User: A lysine on one helix of TcaR, a transcriptional regulator from Staphylococcus aureus, meets an aspartate, a glutamate and a tyrosine of a 92-residue minibinder.

Target: MVKHLQDHIQFLEQFINNVNALTAKMLKDLQNEYEISLEQSNVLGMLNKEPLTISEITQRQGVNKAAVSRRIKKLIDAKLVKLDKPNLNIDQRLKFITLTDKGRAYLKERNAIMTDIAQDITNDLNSEDIENVRQVLEVINHRIKTYSNHK

Starting binder: DDDEEDDEGITFEELVEIRENYFADEDLDNFDSLAQIQNLMEGSIFFIEEFTEKLEAGRLSPENRERAEALVTALSAYLIFLQQQYIEYANQ

A model of the two together, with the target as the first chain:
Amino acid sequence: MVKHLQDHIQFLEQFINNVNALTAKMLKDLQNEYEISLEQSNVLGMLNKEPLTISEITQRQGVNKAAVSRRIKKLIDAKLVKLDKPNLNIDQRLKFITLTDKGRAYLKERNAIMTDIAQDITNDLNSEDIENVRQVLEVINHRIKTYSNHK
Amino acid sequence: DDDEEDDEGITFEELVEIRENYFADEDLDNFDSLAQIQNLMEGSIFFIEEFTEKLEAGRLSPENRERAEALVTALSAYLIFLQQQYIEYANQ
Repeated sequence: MVKHLQDHIQFLEQFINNVNALTAKMLKDLQNEYEISLEQSNVLGMLNKEPLTISEITQRQGVNKAAVSRRIKKLIDAKLVKLDKPNLNIDQRLKFITLTDKGRAYLKERNAIMTDIAQDITNDLNSEDIENVRQVLEVINHRIKTYSNHK
Repeated sequence: DDDEEDDEGITFEELVEIRENYFADEDLDNFDSLAQIQNLMEGSIFFIEEFTEKLEAGRLSPENRERAEALVTALSAYLIFLQQQYIEYANQ
């Protein structure tokens, strides 16, 4: 029924807004302690998986390259990232943006806060139900990425 | 170069490395759009401002002062080139 779909869409919009508002509220003090913005925090999250160049960060953030450079400069000022050579790539002269120990400590604290919140919110929910929701969302997320790539 | 402690934040060498990162995969004289030219102008202005701040702070070694002055000169010339390219591209 189209009415049920409209209700689901409205719920998802409210849910996303609620998640974003809670995330911003719960991480505000941590981000103030580290003197970073939300967008700088998002860059740190990308670097957790692998070192990146400014171009790679720009592609993932979808903003102009000068703005990314300003974020990287500010992260270096805060000593949360550094420039370093990838391991075992002796032919590459370009240094990559990598996390410092302080940057990794920030992400560990962020993840601990988010994990505690998730546990408090979901502690009485059936784990099978959570896993089923996860699987449906993974299918939808893949389709969203495919749609976005074709623009 | 990444071992030097600097109370004012980013070191001169780190700023040089960010600039290298920014331009490493750019086609510096062949453009596909006005937006590409504008983005390169914005990046050039950012680095001119940052290196000028290092020069004005007065904490650079004589060697690094010469390097910073050369970088500002080169980026300024490139910015003029980009401005000319913007006009030529827009007139097509």

How do the two fit together?

Model: That lysine, target Lys65, forms salt bridges with binder Asp25 and Glu26 and touches binder Tyr22. Farther along the helix, target Lys73 meets binder Ile10, Ile18 and Glu50. All structures and binding outcomes here are computed estimates that only experiments could confirm.

User: What does binder Glu17 to Leu do?

Model: Glu17, in the first helix, lies against target Leu83 and Lys95 and forms a salt bridge with the lysine. By the model, this mutant is less likely to bind, so the start remains the baseline. Leucine touches both residues but cannot pair with the charge, and binder Asn21 loses a hydrogen bond to target Ile54. Either loss may contribute.

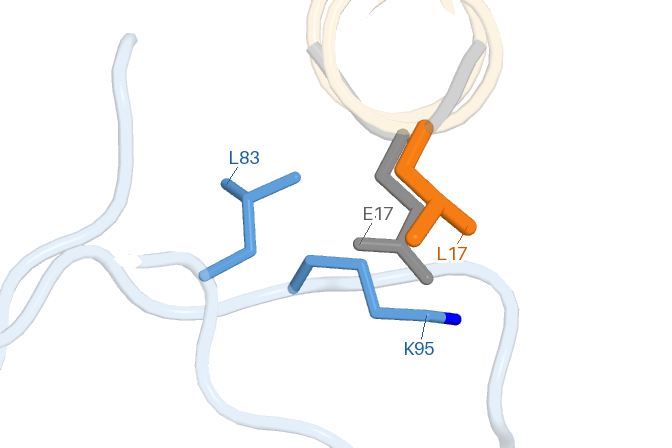
Glu17 to Leu beside target Leu83 and Lys95, with the old side chain gray, the new one orange and target residues blue. The close-ups each come from a single predicted structure, whose polar contacts are dashed; the description keeps to bonds found in a majority of the models.

User: And Asp1 to Trp?

Model: Asp1 begins the opening loop and has no lasting contact with TcaR. The mutant is predicted to be about as likely to bind as the baseline, and is not kept. Tryptophan finds no steady partner either, which probably explains why its bulk matters so little.

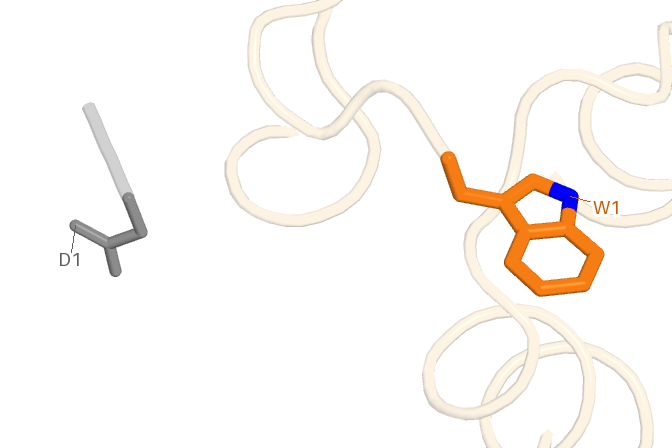
Asp1 to Trp, with no target residue near enough to draw.

User: What about Phe47 to Asn?

Model: Phe47, in the second helix, only grazes target Ser69. The model makes this mutant far less likely to bind and cannot place it reliably. So faint a contact does not explain that; perhaps the ring supports the binder's own fold.

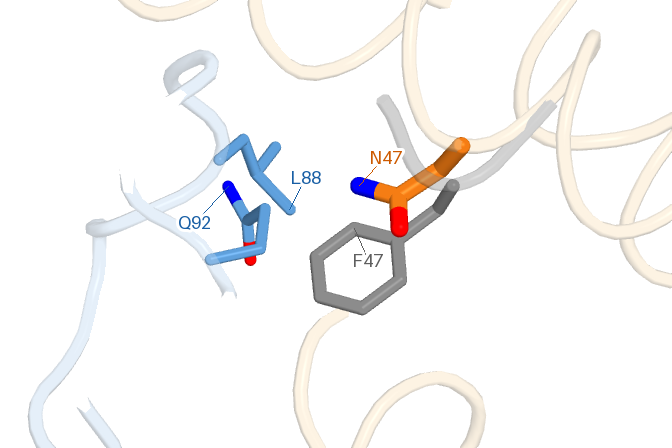
Phe47 to Asn, with target Leu88 and Gln92.

User: How do Tyr22 to Val and Glu42 to Trp fare together?

Model: Tyr22, in the first helix, rests against target Lys65 and hydrogen-bonds to it through the binder backbone. Glu42, in the second, hydrogen-bonds to target Asn64. Binding becomes far less likely, by the model, and no dependable arrangement emerges. Losing the ring or crowding a polar contact could be responsible, but the two are not separated.

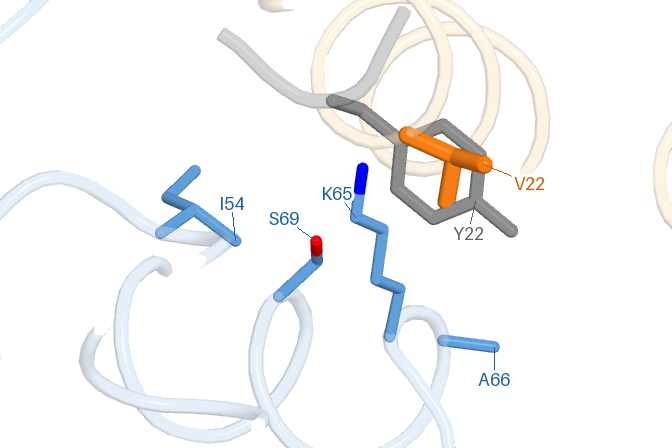
Tyr22 to Val, with target Ile54, Lys65, Ala66 and Ser69.

User: What about Asp2 to Met, Gly43 to Phe and Glu50 to Asp?

Model: Asp2, in the opening loop, has no steady partner. In the second helix, Gly43 brushes target Ala66, and Glu50 forms a salt bridge with target Lys73. This mutant is much less likely to bind in the prediction, and its placement is uncertain. Phenylalanine may not fit where glycine sits, or the shorter aspartate may reach the lysine poorly.

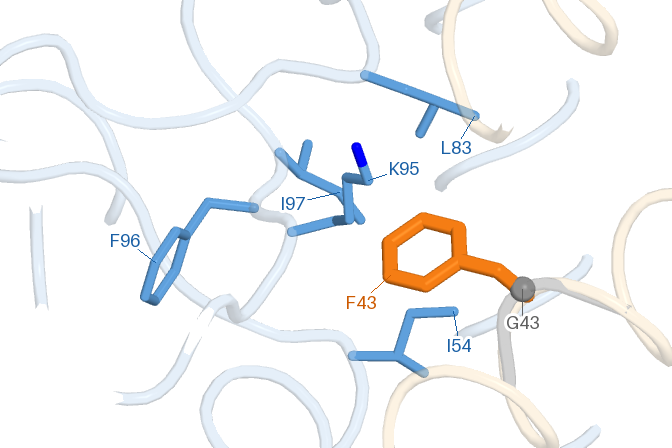
Gly43 to Phe, with target Ile54, Leu83, Lys95, Phe96 and Ile97.

User: And Ala24 to Ile with Phe46 to Tyr?

Model: Ala24, ending the first helix, touches target Leu94, while Phe46, in the second, lies across target Ser69 and Arg70. The model rates the mutant less likely to bind. Ile24 reaches target Arg93 and Lys95, but Tyr46 keeps only Arg70, and binder Ile10 loses its hold on target Ile76 and Asp77. The larger side chains may shift the binder away from those contacts.

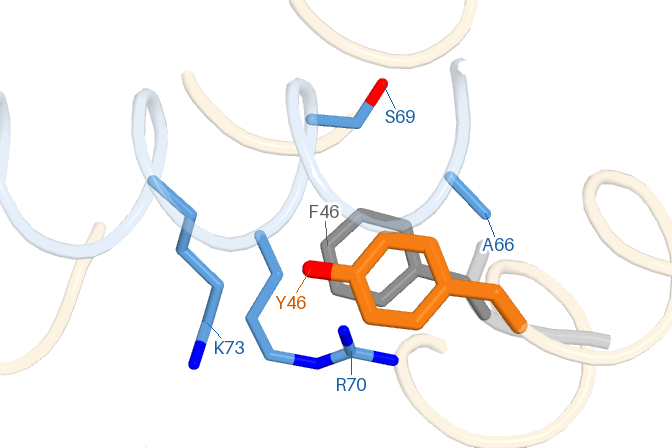
Phe46 to Tyr, with target Ala66, Ser69, Arg70 and Lys73.

User: What does Ile10 to Leu do?

Model: Ile10, in the opening loop, nestles against target Lys73 and Ile76, and its backbone hydrogen-bonds to target Asp77. The mutant is far less likely to bind, by the model, which finds no convincing complex. Leucine is the same size but branches farther from the backbone, so shape seems to matter here.

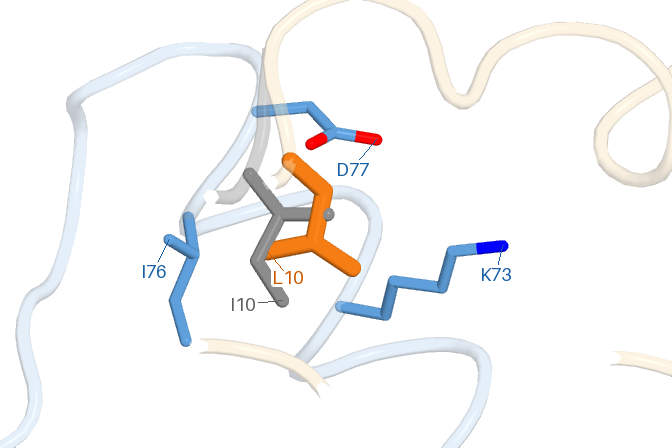
Ile10 to Leu, with target Lys73, Ile76 and Asp77.

User: How about Gly9 to Lys with Ile18 to Leu?

Model: Gly9, in the loop, skims target Asp77, and Ile18, in the first helix, presses on target Lys73 and Ile76. By the model, this mutant is more likely to bind, and it becomes the baseline. The Lys9 backbone hydrogen-bonds to target Lys79, and Leu18 touches target Ile54 and Lys73. Binder Tyr22 gains contact with target Ala66 and Ser69, though binder Glu42 loses its bond to target Asn64. The helix may sit more snugly, but neither mutation can be credited alone.

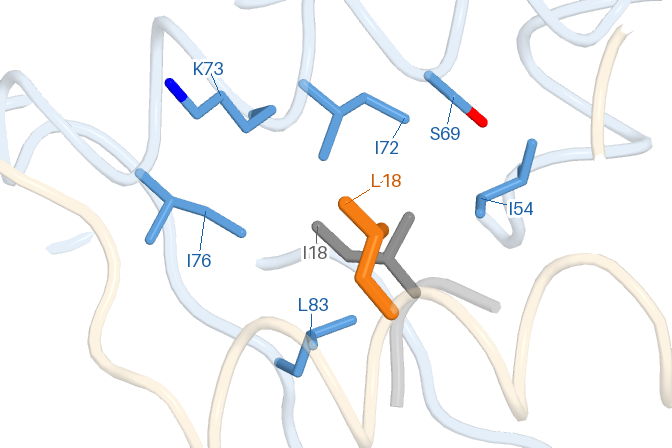
Ile18 to Leu, with target Ile54, Ser69, Ile72, Lys73, Ile76 and Leu83.

User: From there, what about Lys9 to His and Leu18 to Tyr?

Model: Lys9 has that backbone bond to target Lys79, and Leu18 meets target Ile54 and Lys73. The computed chance of binding falls sharply, with no reliable placement. Tyrosine may be too large or polar for the leucine's space, although histidine could share the blame.

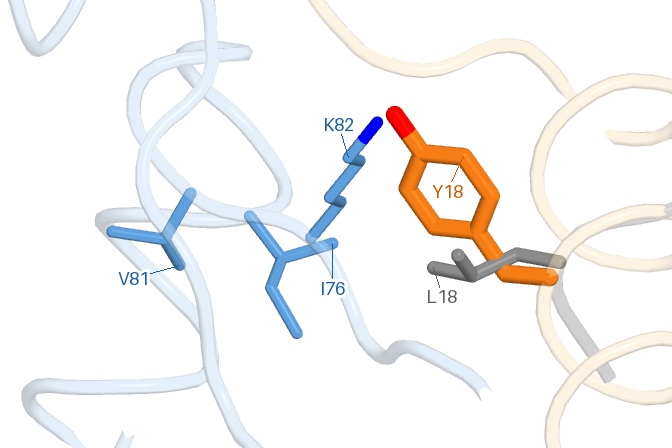
Leu18 to Tyr, with target Ile76, Val81 and Lys82.

User: And Asn21 to Ala?

Model: Asn21, in the first helix, touches target Ile54 and hydrogen-bonds to the backbone of target Lys95. The model finds the mutant slightly more likely to bind, so Ala21 joins the baseline. Alanine fits against both residues. Its small, helix-favoring side chain may make up for the missing hydrogen bond.

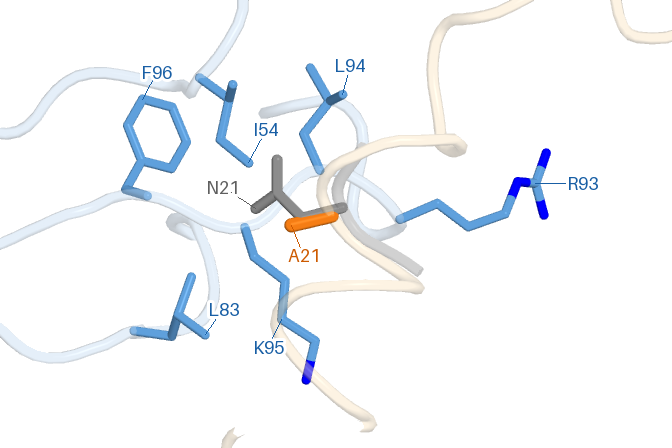
Asn21 to Ala, with target residues including Ile54, Leu94 and Lys95.

User: What happens with Glu14 to Met, Tyr22 to Ser and Asp25 to Ser?

Model: Glu14, in the first helix, lightly touches target Ile76 and Leu83. Tyr22 covers target Lys65, Ala66 and Ser69, and Asp25, in the following loop, bonds to target Ser55 and Lys65. This combination is less likely to bind, by the model. Met14 adds no packing, Ser22 hydrogen-bonds to Ser69 but lacks the ring's packing, and Ser25 has no stable partner. Losing the ring and the salt bridge plausibly outweighs the new bonds.

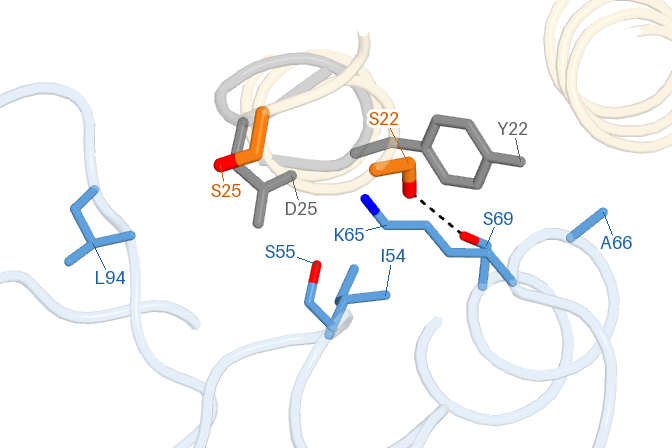
Tyr22 to Ser and Asp25 to Ser, with target residues including Ser55, Lys65 and Ser69.

User: What about Glu8 to Gly with Glu17 to Ala?

Model: Glu8, in the loop, grazes target Asp77, and Glu17 now only brushes target Leu83 and Lys95. The predicted likelihood of binding is essentially unchanged, and the baseline stays. Gly8 still skims Asp77, while Ala17 rests on Lys95. Glu17 has no salt bridge to lose in this baseline, which may be why replacing it costs less than before.

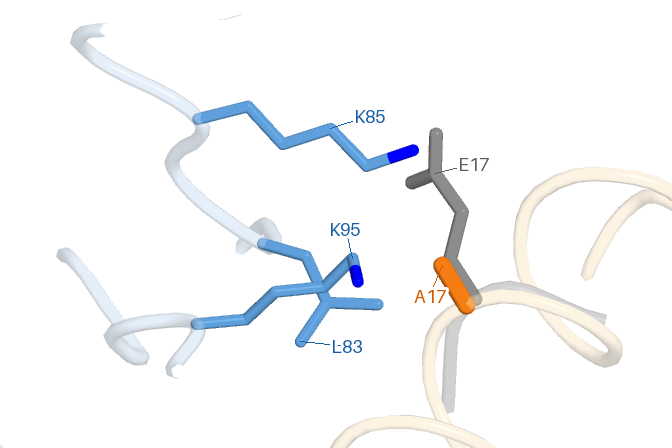
Glu17 to Ala, with target Leu83, Lys85 and Lys95.

User: And Leu18 to Lys?

Model: In this baseline, Leu18 sits against target Lys73 and Leu83. The model judges the mutant far less likely to bind and gives it no trustworthy position. A positive charge probably suits neither the hydrophobic patch nor the neighboring target lysine.

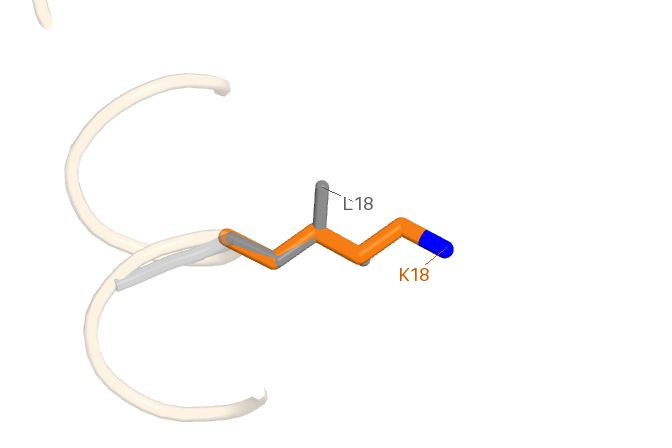
Leu18 to Lys, with the old binder laid onto the new pose.

User: What about Glu8 to Gly, Glu17 to Ala and Tyr22 to His?

Model: Glu8 has only a faint contact with target Asp77, as does Glu17 with target Leu83 and Lys95. Tyr22 lies over target Lys65, Ala66 and Ser69. Binding is slightly more likely, by the model, and all three mutations are kept. His22 retains the packing and backbone bond with Lys65 and adds a hydrogen bond to Ser69, while binder Leu18 trades target Leu83 for Ile72. Since the other two mutations are neutral as a pair, histidine probably supplies the gain by combining a ring with that hydrogen bond.

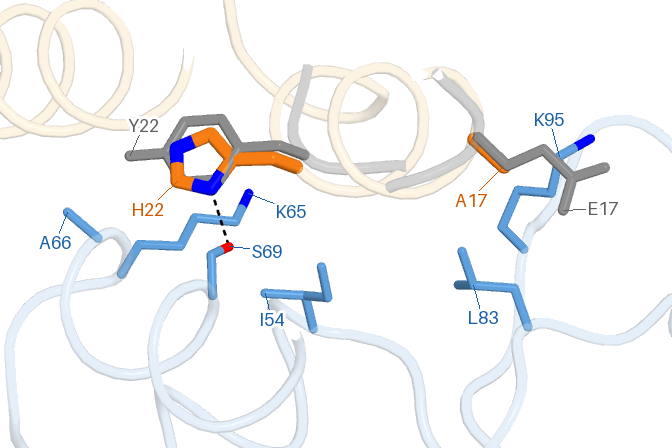
Tyr22 to His and Glu17 to Ala, with target residues including Lys65, Ser69, Leu83 and Lys95.

User: Which design ranks highest overall, and what does this target want?

Model: The design carrying Gly8, Lys9, Ala17, Leu18, Ala21 and His22 ranks highest and is far more likely to bind than the start, by the model.

Its sequence: DDDEEDDGKITFEELVALREAHFADEDLDNFDSLAQIQNLMEGSIFFIEEFTEKLEAGRLSPENRERAEALVTALSAYLIFLQQQYIEYANQ

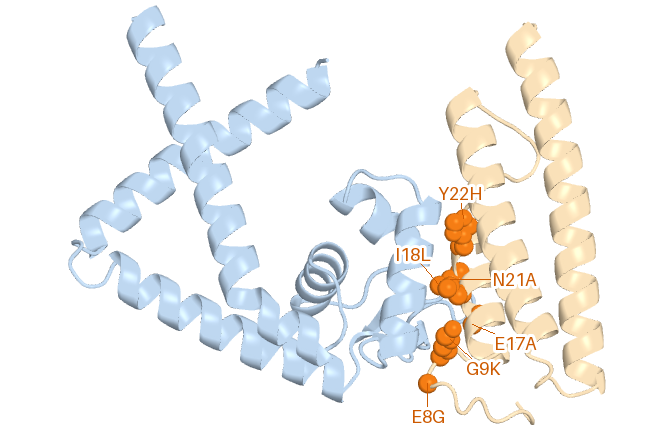
The final complex, with the target pale blue, the binder pale orange and side chains that differ from the start as orange spheres.

The predictions favor closely fitted hydrophobic side chains around target Ile72, Lys73 and Ile76, supplied by binder Ile10 and Leu18. They slightly favor a small Ala21 against target Ile54 and Lys95, and a hydrogen-bonding ring, His22, beside target Lys65 and Ser69. The best design also keeps binder Phe46 across target Ser69, Arg70 and Lys73, and acids facing the target lysines: Asp25 and Glu26 for Lys65, and Glu50 for Lys73. None of those four is varied alone.

In the binder, the predictions disfavor leucine at position 10, lysine at 18 and asparagine at 47. Less certainly, because the evidence comes from combined mutations, they disfavor bulky rings at 18, 42 and 43, small side chains at 22, and removing or shortening the acids at 25 and 50.